A single tryptophan stands out in the site studied here, set in a helix among smaller polar and greasy residues and flanked by loops that carry several charges. The target is a cystatin domain-containing protein from Fagaceae, and the binder is a nanobody of 123 residues. Everything reported below, structures and binding outcomes alike, was computed, and nothing was measured in a laboratory. Numbering runs sequentially along each chain.

Target sequence: MKALNCFYLLSLLTLSLYATAMGGTGVFLDKGGWQPIRDVKDPFIQTLGWISVTQHNKRTGPPLSFVEVFKADIRKDKGTYYRVDLTAKDRLVSKKYQAIILELEEGLDLMSFTPLGR

Starting nanobody sequence: QVQLVESGGGLVQAGGSLRLSCAASGAFFNINAVTWFRQAPGKEREFVAAVLQSRPIKTYLPSVKGRFTISRDNAKNTVYLQMSSLKPEDTAVYYCGGLLVTRGETPKYYEYWGQGTQVTVSS

Backbone model:
Amino acid sequence: MKALNCFYLLSLLTLSLYATAMGGTGVFLDKGGWQPIRDVKDPFIQTLGWISVTQHNKRTGPPLSFVEVFKADIRKDKGTYYRVDLTAKDRLVSKKYQAIILELEEGLDLMSFTPLGR
Amino acid sequence: QVQLVESGGGLVQAGGSLRLSCAASGAFFNINAVTWFRQAPGKEREFVAAVLQSRPIKTYLPSVKGRFTISRDNAKNTVYLQMSSLKPEDTAVYYCGGLLVTRGETPKYYEYWGQGTQVTVSS
């Protein structure tokens, strides 16, 4: 490495060790970070996707039609957060979205609903 | 072919009660979740309540919490919305939507909606 010095090399090593400590998923984890849900087809996980689309569709206009959840993650922090990646049809065109849902003792709360990159 | 049919609507005085039903009919599907919405004339569709099969989780619109209770009877493939302490502001067409699931090793999920039932609360 040209121009390499102790501080630069230490930064690269720190980043590499940090990525390894994150369990090799490429996800940056902190206390109570996201963990993958293995059984995406679980009825509860599919319901989370559907509820997310249904709550997103509260306003008038052409609503999205839920298709499926194809990836999901869980995070526990003062409640249980679910992050679901789902397919829904905008009219006849399938598009992908990510929803974050908070589960509390008394219910579910849709925290965000955003398009995934094309 | 599967249908969701709402029933139990009607005219009631303020302070009164009604029980709505959302019944699934037809083929080999299980109700996985049910959501109730309502829409008054000239207003946007409003979420009311939801119940899930896999957990005892019930979610309510804040303004109906403590007055409405959602429940399910899996043997009858029916979800109920018990509405108490009704107010004129609760007047709307109430719709149920359901996420149904096929039986088997590779479950498939299907969304269905009912045609609605009118609830009218007089003052």

The tryptophan is W50. In the starting model, the nanobody's T35 (CDR1) and L99 and E111 (both CDR3) pack on it, while L52, R55 and I57 from CDR2 gather around target F44. R55 also forms a salt bridge with target E103. This design is the first reference, and each round is compared with the reference of the moment.

The first round makes two CDR3 changes, L99G + E111R. L99 packs on target T47 and W50, and E111 hydrogen-bonds to W50 and packs against it. The pair falls far behind in the prediction, so the reference stays. The model gives no trustworthy placement for the variant, so its contacts cannot be read. A likely reason is that glycine leaves no side chain to cover W50, while arginine reverses the charge beside it, though the two effects cannot be separated.

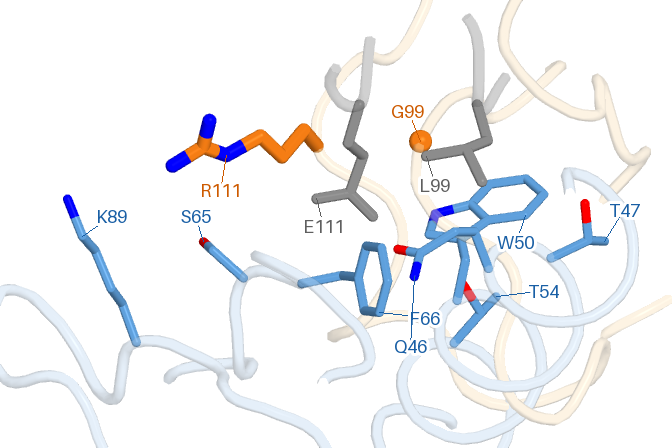
L99G + E111R laid onto the earlier design's pose, with the old side chains in gray, the new ones in orange and target residues including T47, W50 and F66 in blue. Throughout, dashed lines are the polar contacts of just the one model drawn; the text follows the consensus of the predictions, so the two can differ.

The next round tests one CDR3 change, P107I. P107 only grazes target K41. I107 comes out ahead in the prediction and becomes the new reference. The isoleucine now packs on K41, and nearby R103 gains a salt bridge with target D39 while Y109 gains a hydrogen bond to target Q46. The larger hydrophobic side chain probably covers the carbon chain of the lysine better than proline does.

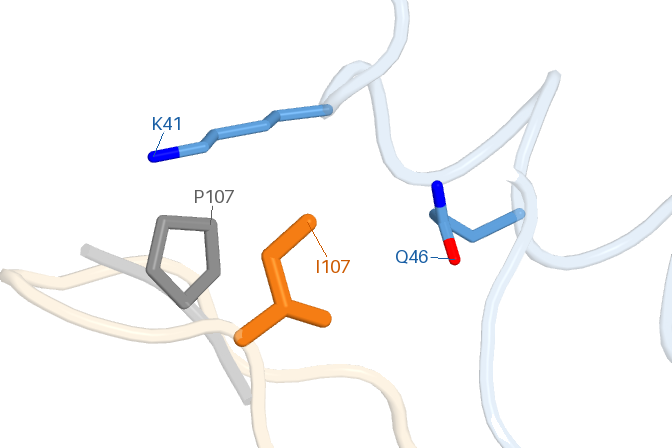
P107I beside target residues K41 and Q46.

Two neighbors in CDR2 change together next: I57L + K58T. I57 packs on target F44, E103 and L108, and K58 pairs backbone to backbone with L108. The double change is predicted to improve binding by a large margin, and it is carried forward. L57 keeps its contacts and adds target E106, and the backbone at T58 now pairs with both E106 and L108. Leucine may simply fit this patch better, but the pair does not show which change matters more.

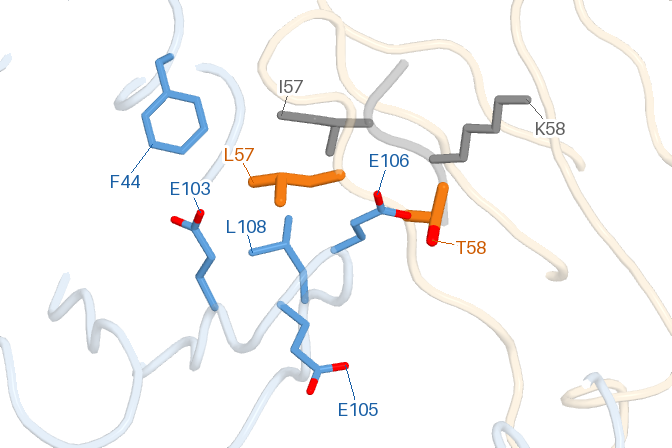
I57L + K58T near target residues F44, E103, E106 and L108.

V34M + Q53K follows, one change in CDR1 and one in CDR2. Neither old residue has a steady contact with the target. The pair comes out ahead in the prediction and is the new reference. M34 and K53 do not touch the target steadily either, so the contacts leave the gain unexplained.

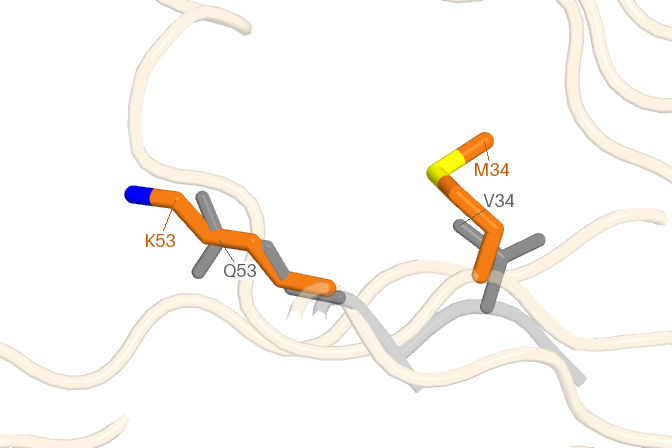
V34M + Q53K, with no target residue close enough to be drawn.

N30R + L57I comes next. N30, in CDR1, has no steady contact, while L57 packs on target F44, E103, E106 and L108. Binding is predicted to be strongly impaired, and the reference stands. R30 still touches nothing steadily. I57 keeps E103 and L108 but loses F44 and E106, and R55 no longer packs on E103. The different branching of isoleucine may fill the patch less well, although N30R could also contribute.

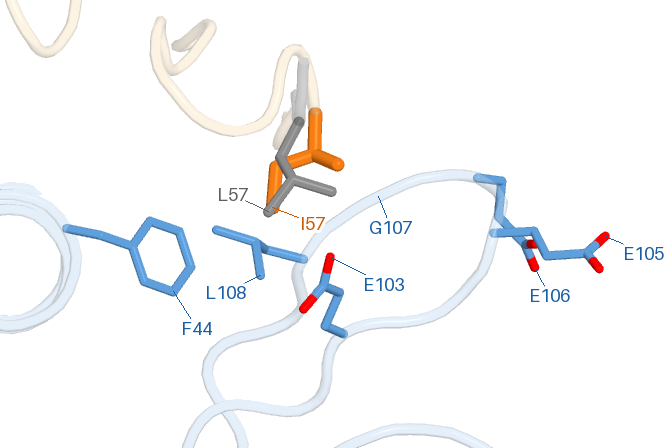
L57I near target residues F44, E103, E106 and L108.

The following round combines T59H in CDR2 with I107L in CDR3. T59 hydrogen-bonds to target Q55 and to the backbone of L108, and also packs on L108; I107 packs on K41 and Q46. The prediction puts T59H + I107L far behind, and neither change is kept. H59 holds all the old contacts and adds target I51, and L107 keeps its own, yet L57 and T58 both lose their contacts with E106. The bulk of histidine may disturb its neighbors, but I107L is not ruled out as a cause.

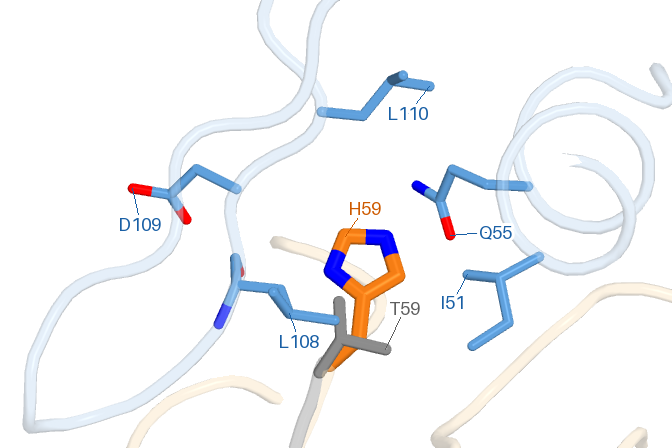
T59H near target residues I51, Q55 and L108.

R103K + Y109P alters two CDR3 residues. R103 forms a salt bridge with target D39 and packs on K41 and P43; Y109 hydrogen-bonds to Q46 and packs on Q46 and F66. This variant, too, lands far behind in the prediction, leaving the reference unchanged. K103 keeps the salt bridge but loses P43, and P109 touches only F66. Proline has neither the ring nor the hydroxyl of tyrosine, which may account for part of the loss.

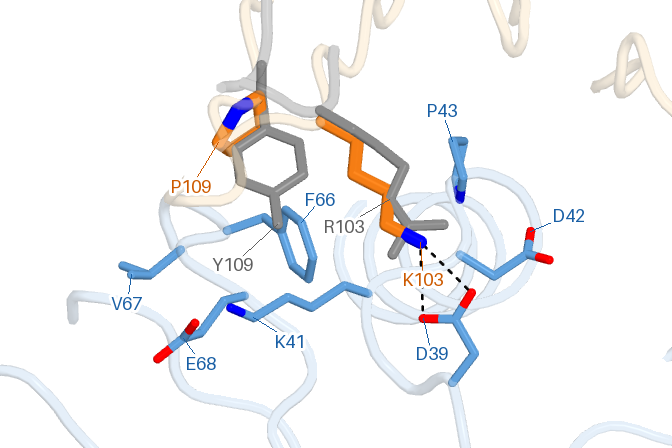
R103K + Y109P near target residues D39, K41, P43 and F66.

R103I tests that arginine position alone, starting from the same contacts with D39, K41 and P43. It comes out behind in the prediction and is dropped. I103 packs only on P43. Isoleucine has no charge to offer D39, which is the likeliest reason for the setback.

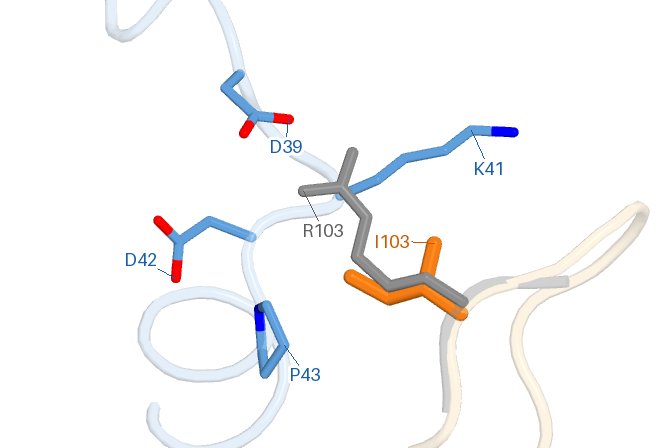
R103I near target residues D39, K41, D42 and P43.

Y109I + E111R returns to two CDR3 anchors: Y109, which contacts Q46 and F66, and E111, which hydrogen-bonds to W50 and packs on it. The prediction places the pair far behind, and the reference holds. Again the model offers no reliable placement, so no new contacts can be described. Isoleucine removes the polar group that reaches Q46 and arginine reverses a charge near W50; either could be to blame.

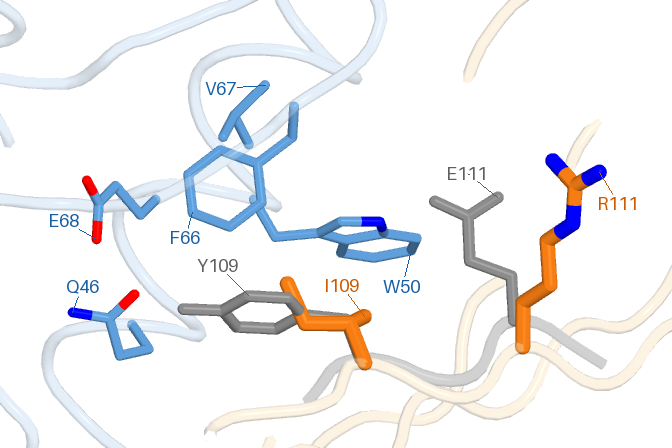
Y109I + E111R laid onto the earlier design's pose, near target residues Q46, W50 and F66.

S54H + P56G brings two more CDR2 changes. S54 packs on target F44, and P56 just brushes E106. The pair is predicted to improve binding and becomes the reference. H54 still packs on F44 and G56 still only brushes E106, while R55 loses its packing on E103. The aromatic ring of histidine may suit F44 better than the small serine, though the glycine could share the credit.

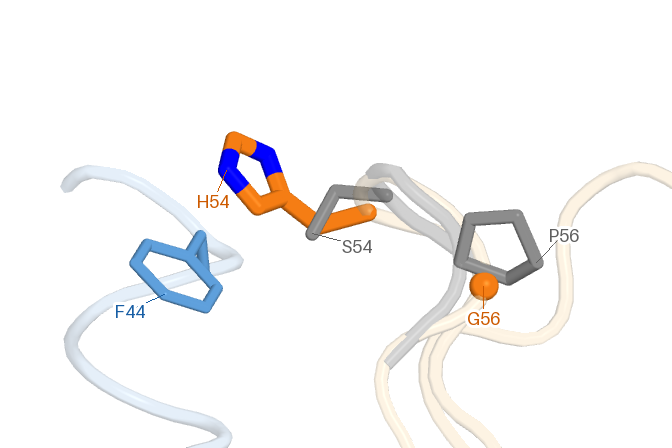
S54H + P56G near target residue F44.

L52S is a lone change at the center of CDR2, where L52 packs on target F44, T47, I51 and L108. Its predicted binding is far weaker, and L52 remains. The model finds no dependable placement for this variant. A small polar serine probably cannot fill a space lined by F44, I51 and L108.

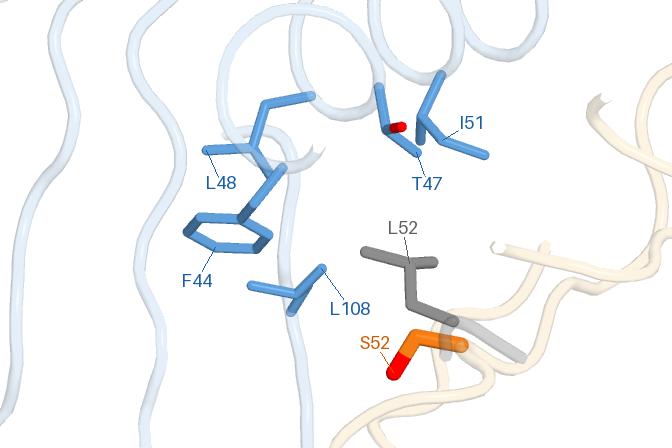
L52S laid onto the earlier design's pose, near target residues F44, T47, I51 and L108.

G56L + L99Y joins a CDR2 change to a CDR3 one. G56 brushes E106, and L99 packs on T47 and W50. The double change comes out behind in the prediction and is not adopted. L56 and Y99 keep the same partners, but L52 loses I51 and E111 no longer packs on W50. The larger tyrosine may crowd the surroundings of W50, an inference that G56L keeps uncertain.

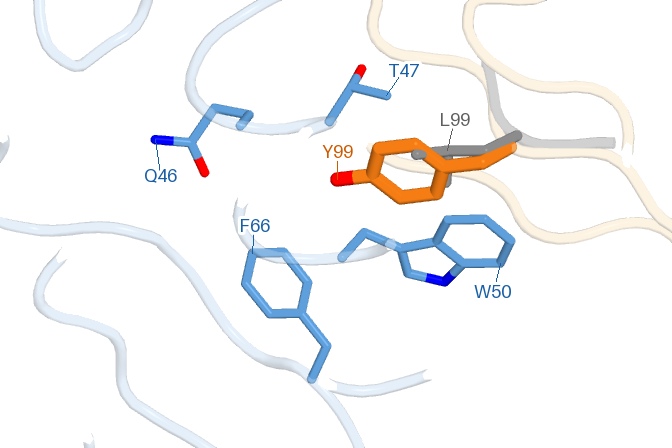
L99Y near target residues Q46, T47, W50 and F66.

In T59S + Y109K, T59 starts with its hydrogen bonds to Q55 and the L108 backbone, and Y109 with Q46 and F66. Binding is predicted to be impaired, so both originals stay. S59 keeps every contact of the threonine. K109 loses Q46, packs on F66 and V67, and hydrogen-bonds to the backbone of V67. The loss of the aromatic ring is a plausible cause, but the serine is not cleared.

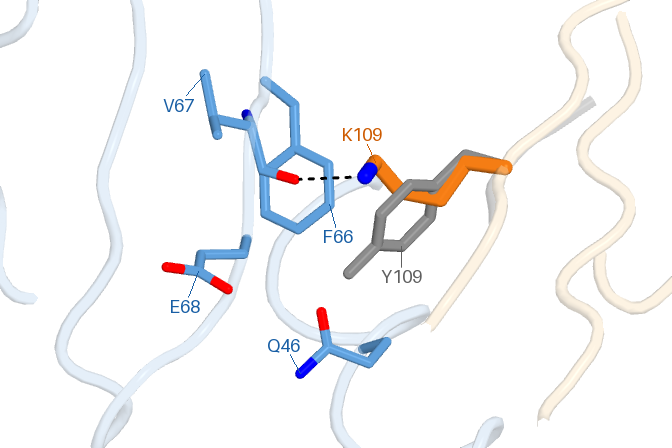
Y109K near target residues Q46, F66 and V67.

E105P + Y109P pairs a CDR3 residue without steady target contact, E105, with the tyrosine that holds Q46 and F66. The variant trails the reference in the prediction and is set aside. P105 merely grazes K41, and P109 keeps F66 but not Q46. The missing hydroxyl again offers a possible reason, with the effect of E105P unresolved.

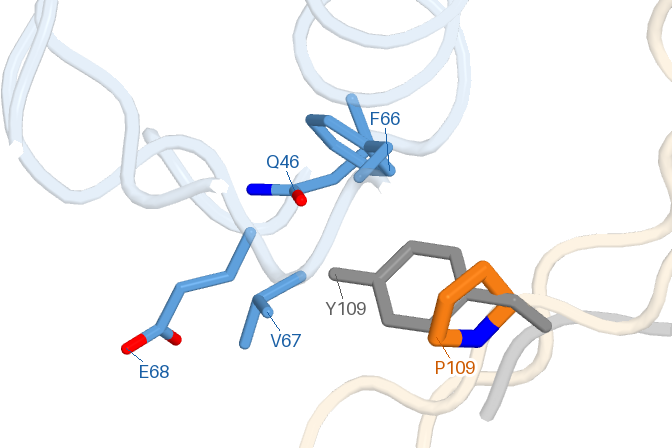
Y109P near target residues Q46, F66 and V67.

L52I + R103Y touches both the CDR2 center, where L52 meets F44, T47, I51 and L108, and the arginine that bridges to D39. It is predicted to bind less well than the reference, which stays in place. I52 loses I51. Y103 hydrogen-bonds to D39 and packs on D39, K41, D42 and P43, so it touches more residues than R103 did. Those extra contacts may not make up for the lost positive charge.

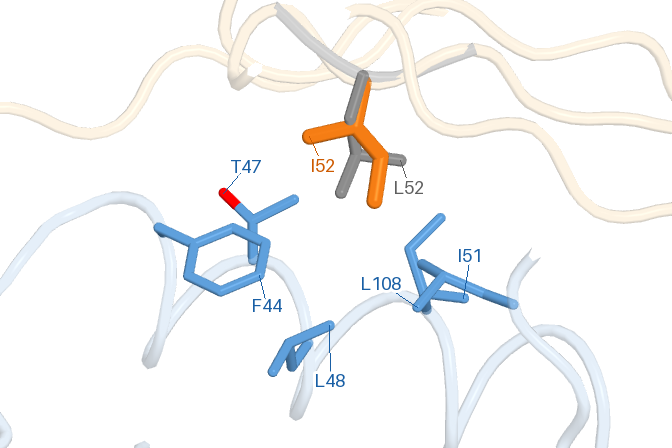
L52I near target residues F44, T47, I51 and L108.

R103D + Y109I changes the same arginine, with its D39 salt bridge, and the tyrosine that contacts Q46 and F66. The outcome is far behind in the prediction, and neither change is retained. D103 packs only on P43, I109 only on F66, and E46 in the nanobody framework loses its salt bridge with target R59. An aspartate facing D39 likely brings repulsion where there was attraction, while Y109I may add to the damage.

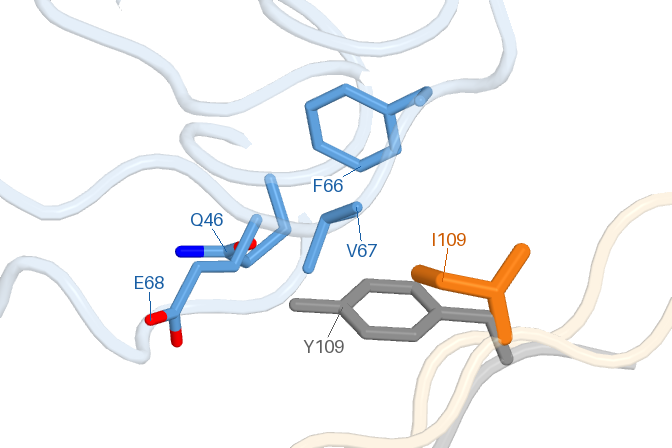
Y109I near target residues Q46, F66 and V67.

A33P + T59V spans CDR1 and CDR2. A33 lightly touches T47 and I51, and T59 has its hydrogen bonds to Q55 and the L108 backbone. Predicted binding drops sharply, and the reference stands. P33 packs on T47, I51 and W50, whereas V59 packs on I51 and L108 without either hydrogen bond. Valine is close to threonine in size but lacks the hydroxyl, a likely part of the loss; A33P may contribute too.

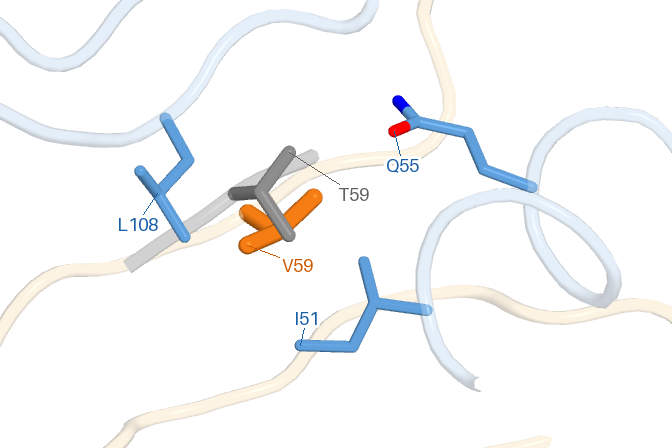
T59V near target residues I51, Q55 and L108.

The best design overall is therefore the one set by S54H + P56G, which also carries P107I, I57L + K58T and V34M + Q53K. It is predicted to bind far better than the starting nanobody.

Final nanobody sequence: QVQLVESGGGLVQAGGSLRLSCAASGAFFNINAMTWFRQAPGKEREFVAAVLKHRGLTTYLPSVKGRFTISRDNAKNTVYLQMSSLKPEDTAVYYCGGLLVTRGETIKYYEYWGQGTQVTVSS

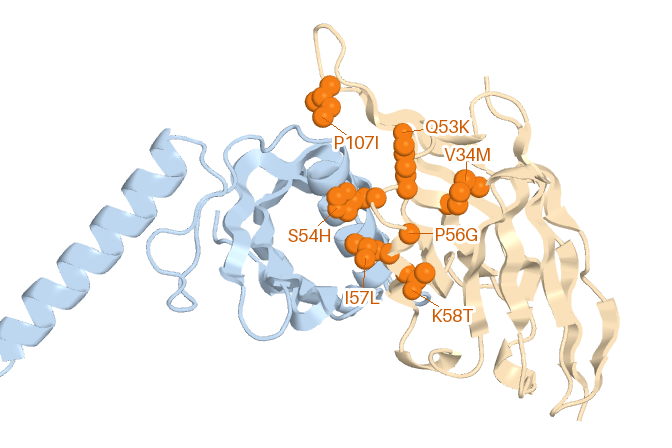
The whole final complex, with the target in pale blue, the nanobody in pale orange and the side chains that differ from the start shown as orange spheres.

For this target, the predictions favor a greasy center in CDR2. Leucine at 52 is the firmest case, since serine alone is far worse and isoleucine also loses, though in a pair. Leucine at 57 is favored over isoleucine around F44, E103 and L108, but only in paired changes. Threonine at 59 is best left alone: histidine, serine and valine all appear in losing pairs. Histidine at 54 with glycine at 56 is favored as a pair.

In CDR3, position 103 calls for a positive charge opposite D39, and arginine is the safest choice. Isoleucine loses there on its own, while lysine, tyrosine and aspartate lose in company. Position 107 favors isoleucine over proline beside K41; leucine has been tried only in a losing pair. Tyrosine at 109 suits Q46 and F66, and every pair that replaces it falls behind. Around W50, leucine at 99 and glutamate at 111 are the choices to keep, again on paired evidence.

What to avoid, then, is a polar residue at 52, a lost or reversed charge at 103, and, with less certainty, arginine at 111. The gain from V34M + Q53K is a reminder that contacts alone do not explain every prediction.